The target is the molecular chaperone DnaK from Streptomyces, possibly a single domain of it.

Target sequence: MTPDTSPSRPAAGRLTAHEAGQHLEHERNARLTQLRVIEEAGQDGTDELLAAQKASTQRVLKEIEAAFARLADGSYGTCQDCRKPIPAERLEILPYARHCVPCQRQTT

Starting nanobody, numbered sequentially along the chain: EVQLVESGGGLVQPGRSLTLSCAASGFAVSERVMGWYRQAPGKQRELVAAIFDKYITYADSVKGRFTISRDNAKNSIYLQMNSLRPEDTALYYCAAKEVFEEDRYWGQGTQVTVSS

Nothing here is measured: a model predicts every structure and every effect on binding.

Problem: What happens when the starting nanobody receives the mutation Phe100 to Asp, in CDR3?

Solution: The predicted loss is large. Phe100 lies against target Arg14, whereas the Asp candidate cannot be placed reliably on the target. A small acid apparently cannot replace the ring, even near an arginine. The start remains the working design.

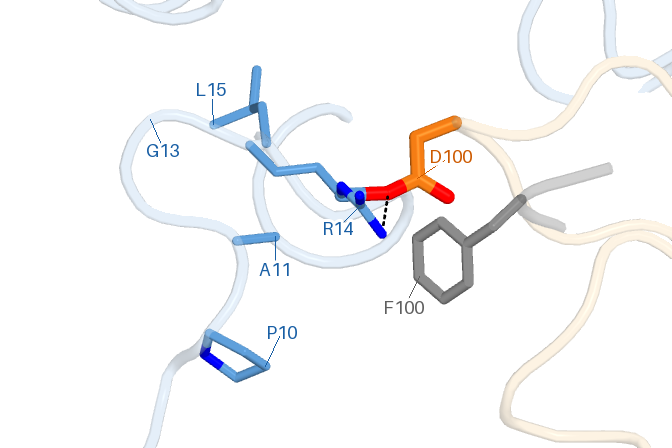
Phe100 to Asp near target Arg14 and Leu15, with the old side chain gray, the new one orange and target residues blue. Dashes in these pictures mark polar contacts in a single prediction; only those that persist from model to model count as bonds in the text.

Problem: How does Asp53 to Glu, in CDR2, fare?

Solution: The modelled interface improves, and Glu53 enters the working design. Asp53 has no lasting contact, while Glu53 just reaches target Ala17. The charge is unchanged, so the extra length may be what helps.

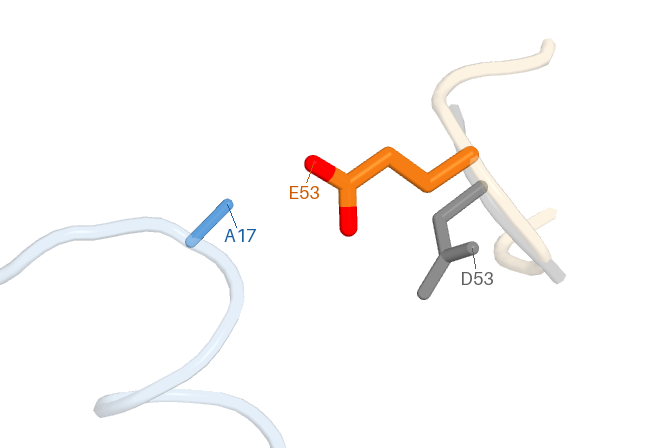
Asp53 to Glu beside target Ala17.

Problem: What does Arg104 to Lys do in CDR3?

Solution: It is predicted to weaken binding, so Arg stays. Arg104 hydrogen-bonds to the backbone of target Asp73, but the shorter Lys finds no stable partner. That bond seems to matter in this design, despite gains elsewhere such as binder Val99 meeting target Ala17.

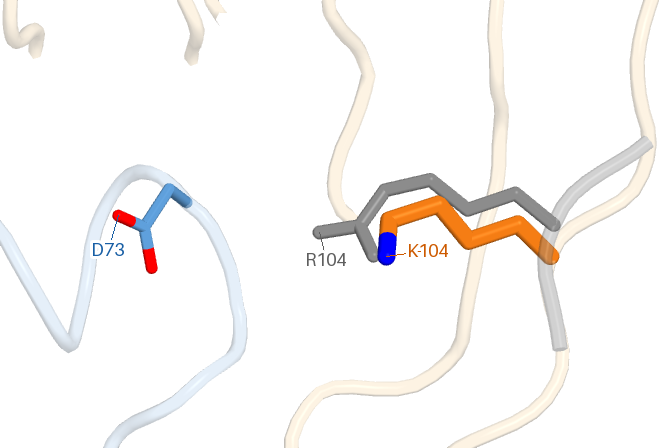
Arg104 to Lys beside target Asp73.

Problem: What follows from Thr57 to Val, in CDR2?

Solution: The modelled interface deteriorates sharply, and Thr is kept. Both side chains rest on target Ala69 and Ala72, though other contacts shift, with binder Phe100 trading target Arg14 for Thr16. Val puts a methyl in place of a hydroxyl, suggesting that the hydroxyl matters, but the contacts do not show why.

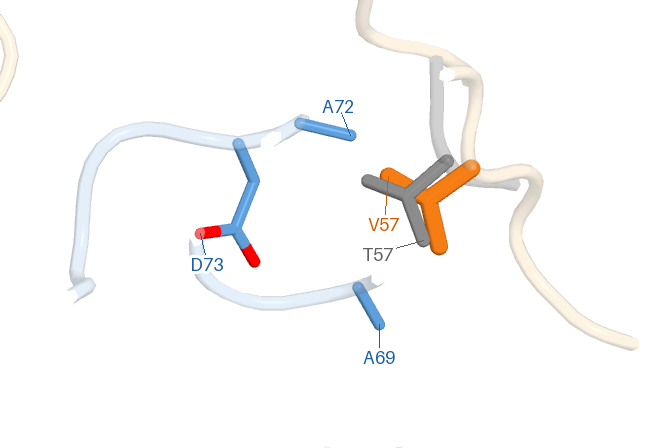
Thr57 to Val with target Ala69, Ala72 and Asp73.

Problem: How does Thr57 to Ala compare with the working design?

Solution: This too is a large predicted loss and is discarded. Thr57 sits against the target helix at Ala69 and Ala72, but the Ala candidate has no dependable binding geometry. Taken with Val, this suggests that both the shape and the polarity of Thr count.

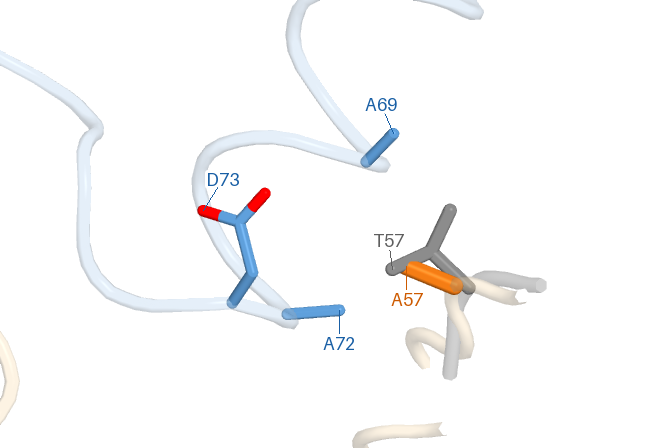
Thr57 to Ala with target Ala69, Ala72 and Asp73.

Problem: What comes of reversing a CDR3 charge with Glu98 to Arg?

Solution: The mutation is predicted to stabilize the complex and is carried forward. Neither residue holds a target contact, so the effect is probably indirect, through loop shape or overall charge. Binder Glu53 now touches and hydrogen-bonds to target His18, binder Phe52 gains contact with target Leu71, and binder Phe100 leaves target Arg14.

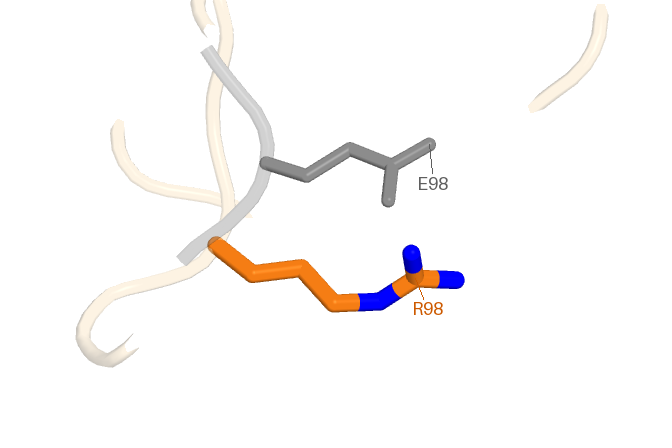
Glu98 to Arg, with no target residue near enough to draw.

Problem: What is the effect of Tyr55 to Ala, in CDR2?

Solution: Binding is predicted to weaken greatly, so Tyr remains. Tyr55 fits against target Gly21, Glu25, Phe68, Leu71 and Ala72, and hydrogen-bonds to Glu25. Ala retains only the hydrophobic patch of Phe68, Leu71 and Ala72, and binder Phe52 loses target Ala72. The ring probably spans this helical surface while delivering its hydroxyl to the acid.

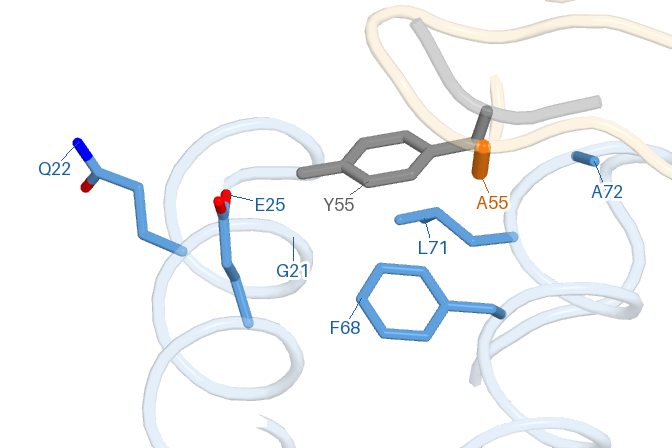
Tyr55 to Ala among target Gly21, Glu25, Phe68, Leu71 and Ala72.

Problem: How does the complex respond to Phe100 to Trp?

Solution: The modelled interface deteriorates, and Phe stays. In the working design, Phe100 now nestles among target Thr16, Ala17, Tyr76 and Gly77. Trp lies instead on target Pro10, Arg14 and Leu15, perhaps because it is too large for that site. The contacts of binder Phe52 with target Leu71 and binder Glu53 with target His18 also disappear.

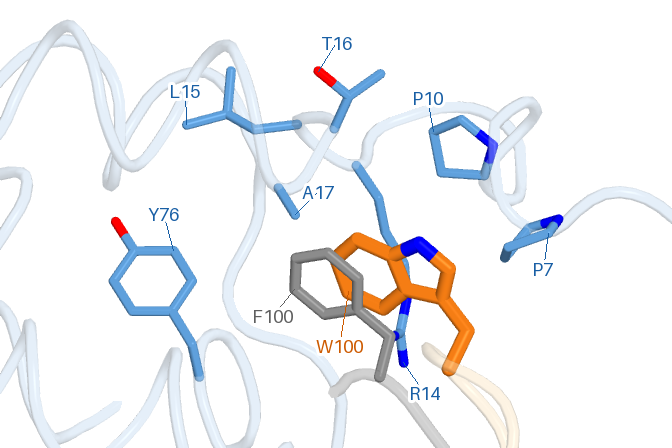
Phe100 to Trp with target Pro10, Arg14, Leu15, Thr16, Ala17 and Tyr76.

Problem: What happens with Ala50 to Tyr, in CDR2?

Solution: It is predicted to destabilize the complex severely and is dropped. Ala50 sits against target Asp73, and no convincing placement emerges with Tyr. There is probably room here for a methyl group but not for a ring.

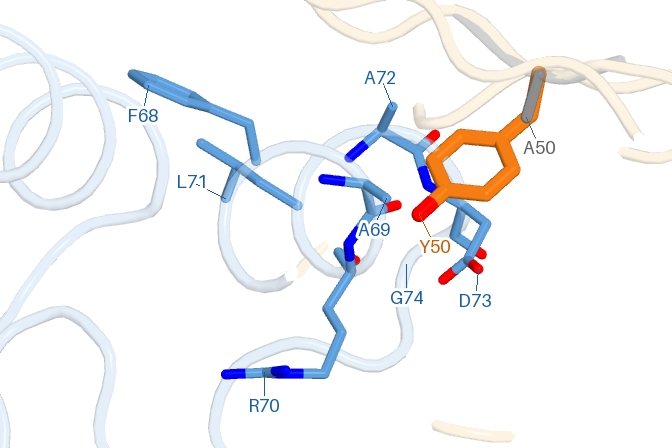
Ala50 to Tyr, laid onto the earlier design's pose, near target Ala72, Asp73 and Gly74.

Problem: What does Val99 to Ile bring to CDR3?

Solution: The result is a predicted loss, so Val is retained. Val99 touches target Ala17 and Leu71, while Ile touches Ala17 and Gly74. Binder Glu53, Tyr55 and Lys97 lose packing against target His18, Glu25 and Gly74, respectively. The added carbon may nudge the surrounding interface out of place.

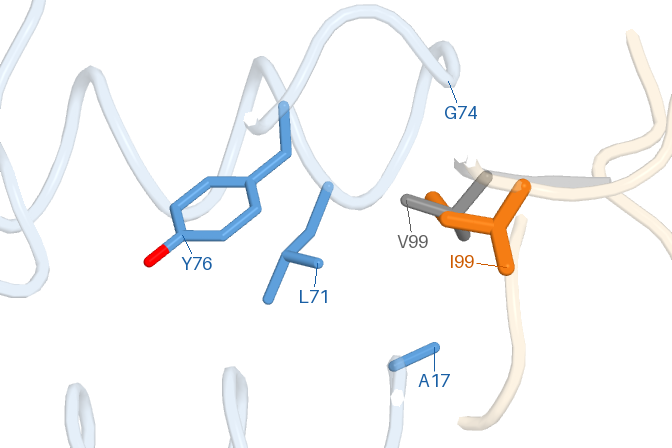
Val99 to Ile with target Ala17, Leu71, Gly74 and Tyr76.

Problem: How does a candidate with Phe100 to Glu perform?

Solution: It is predicted to bind more weakly and is set aside. Glu gives up the ring's contacts with target Thr16, Ala17, Tyr76 and Gly77, and only grazes Arg14. Binder Phe52 and Glu53 lose the same contacts as with Trp. A flexible, charged chain seems a poor substitute for a flat, nonpolar face.

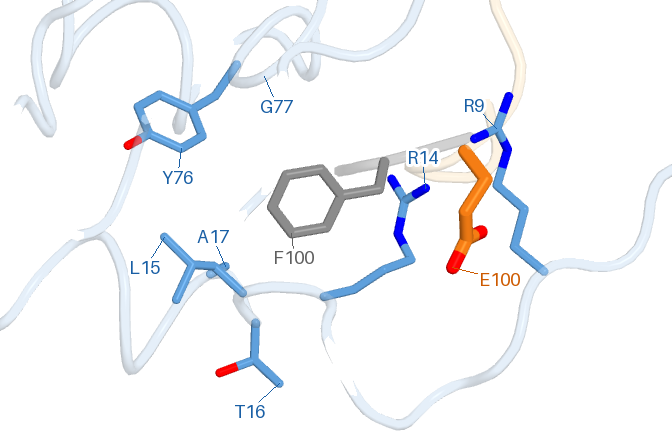
Phe100 to Glu with target Arg14, Thr16, Ala17, Tyr76 and Gly77.

Problem: What does Phe100 to Asp do now that the binder carries Glu53 and Arg98?

Solution: It is predicted to destabilize the complex, and Phe again stays. Asp holds none of the ring's contacts, the binder shifts on the target, and the losses include the hydrogen bond from binder Tyr55 to target Glu25. Phe100 may therefore help position CDR2 as well as its own loop.

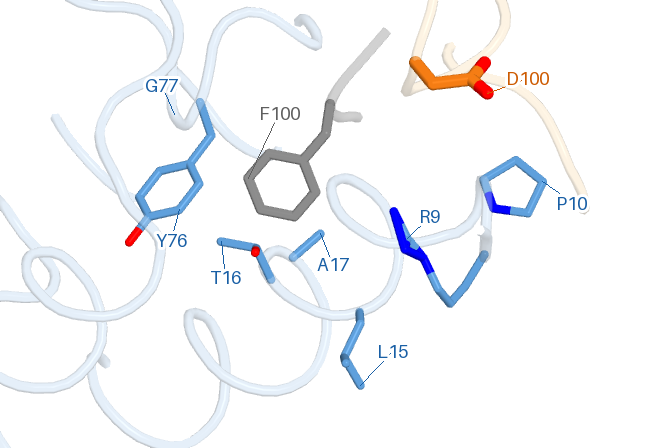
Phe100 to Asp with target Thr16, Ala17, Tyr76 and Gly77.

Problem: What results from Val33 to Ser, in CDR1?

Solution: The predicted gain is large, and Ser33 joins the working design. Val merely rests on target Asp73 and Gly74, whereas Ser hydrogen-bonds to the backbone of Ala72, Asp73 and Gly74. A target helix ends here, and the free carbonyls typical of such ends probably suit a small hydroxyl. Binder Val99 also gains target Gly74 and Tyr76, and binder Phe100 reaches target Leu91.

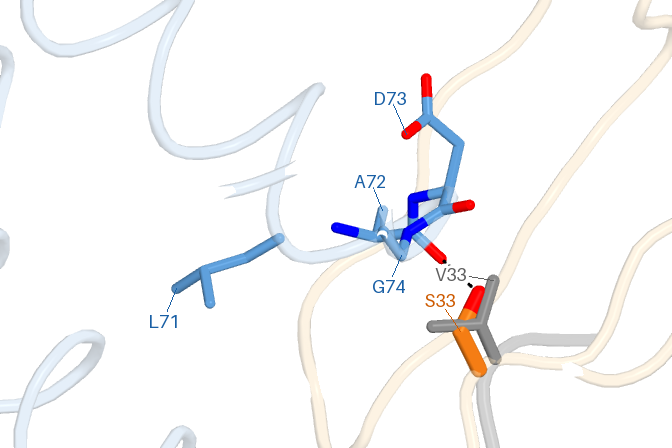
Val33 to Ser beside target Ala72, Asp73 and Gly74.

Problem: With Ser33 in the binder, how does Arg104 to Lys fare?

Solution: Predicted binding is about the same, and Arg is kept. The hydrogen bond to the backbone of target Asp73 vanishes as before, and binder Phe100 loses target Ala17. Ser33 now engages that same backbone, which may make the arginine less important.

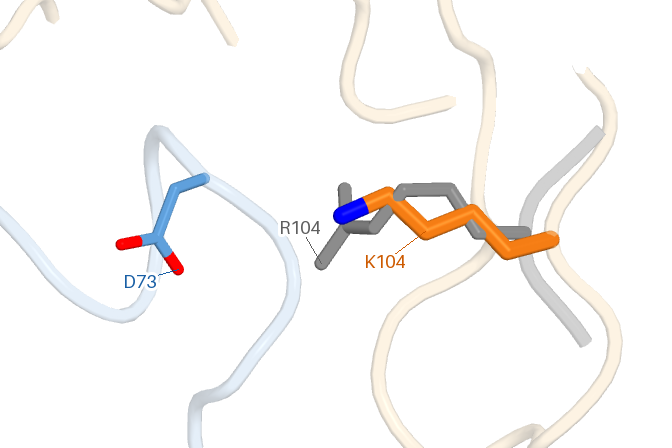
Arg104 to Lys next to target Asp73.

Problem: What is the outcome of Ile56 to Val, in CDR2?

Solution: The modelled interface holds roughly level, and Ile stays. Either residue only brushes target Ala72, which may explain the tolerance, although binder Tyr55 loses its packing on that alanine.

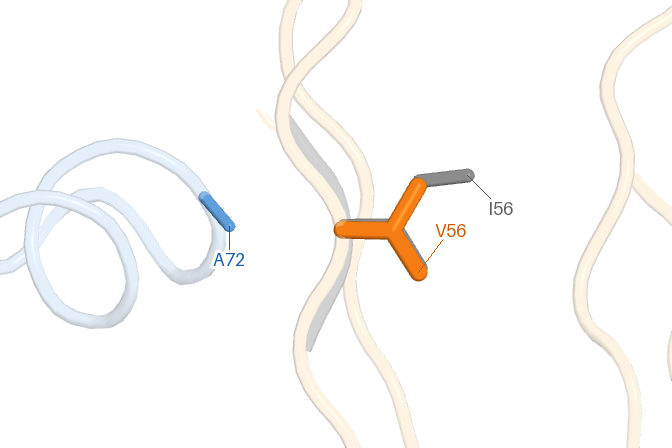
Ile56 to Val beside target Ala72.

Problem: How does Glu101 to Asp, in CDR3, affect the complex?

Solution: There is no clear predicted gain or loss, so Glu remains. Glu101 skims target Ser8, while the shorter Asp has no persistent contact, and binder Phe100 loses target Leu91. Position 101 appears peripheral.

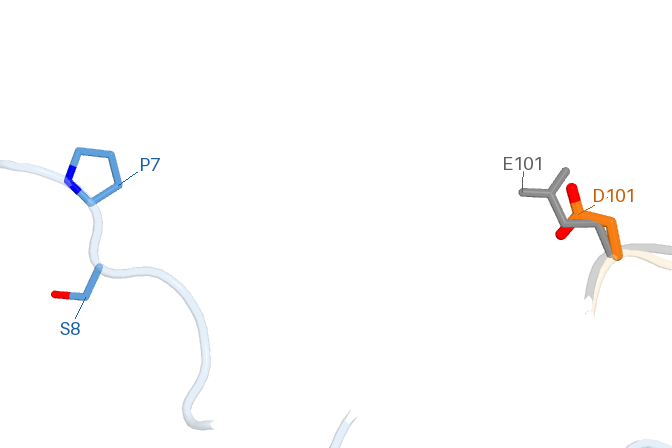
Glu101 to Asp near target Pro7 and Ser8.

Problem: What does Lys97 to Asn do in CDR3?

Solution: It is predicted to weaken binding and is not adopted. Lys97 lies against target Gly74 and hydrogen-bonds to its backbone, while Asn moves both interactions to Asp73. Binder Ser33 loses its own bond to Asp73, and binder Phe52 and Tyr55 lose target Ala72. Asn may be competing with Ser33 for the same backbone.

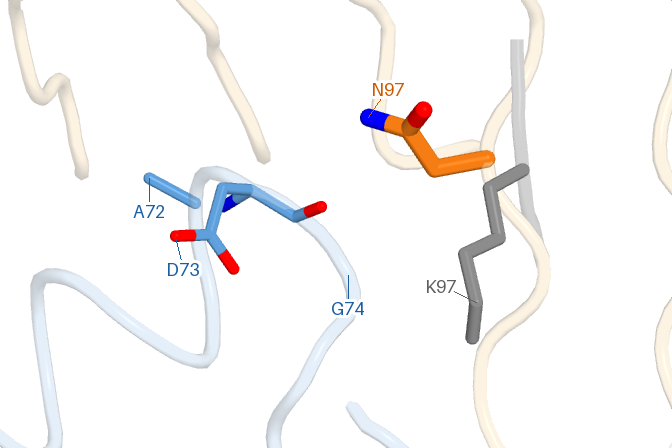
Lys97 to Asn with target Ala72, Asp73 and Gly74.

The best design in the series combines Asp53 to Glu, Glu98 to Arg and Val33 to Ser. It is predicted to bind far better than the start, and its interface is modelled with confidence.

Final sequence: EVQLVESGGGLVQPGRSLTLSCAASGFAVSERSMGWYRQAPGKQRELVAAIFEKYITYADSVKGRFTISRDNAKNSIYLQMNSLRPEDTALYYCAAKRVFEEDRYWGQGTQVTVSS

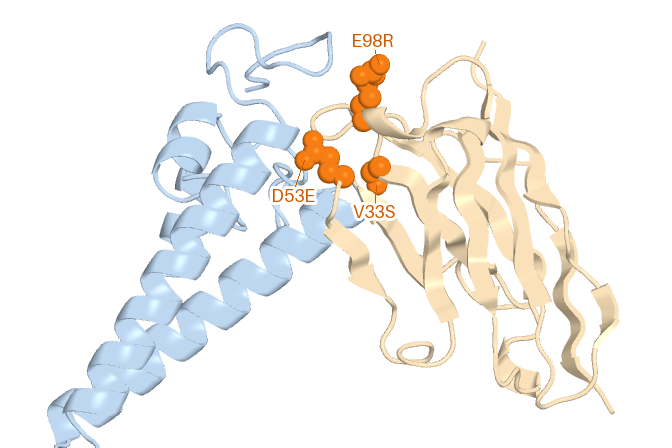
The whole final complex, with the target pale blue, the binder pale orange and the side chains that differ from the start as orange spheres.

The predictions favor a binder that offers hydrogen bonds to the target backbone from Ala72 to Gly74. A small, polar Ser at binder position 33 does this well, supported by the long Lys97 and by Arg104, which can give way to Lys once Ser33 is present. Binder Leu47, in the framework, and a small Ala50 rest against target Asp73.

On the target's helices, the predictions favor aromatic packing bordered by polar contacts. Binder Phe52 and Tyr55 cover target Leu71 and Ala72, and binder Thr57 meets target Ala69 and Ala72. Target Glu25 takes a hydrogen bond from binder Tyr55 and a salt bridge from binder Lys54, while target His18 pairs with binder Glu53. In CDR3, Val99 and Phe100 supply hydrophobic side chains sized for the surface around target Ala17 and Tyr76, and Arg is preferred to Glu at position 98 despite having no steady contact.

The changes to avoid in the binder, according to these predictions, are a bulky ring at 50, Ala at 55, Val or Ala at 57, Asn at 97, Ile at 99, and an acid or Trp at 100.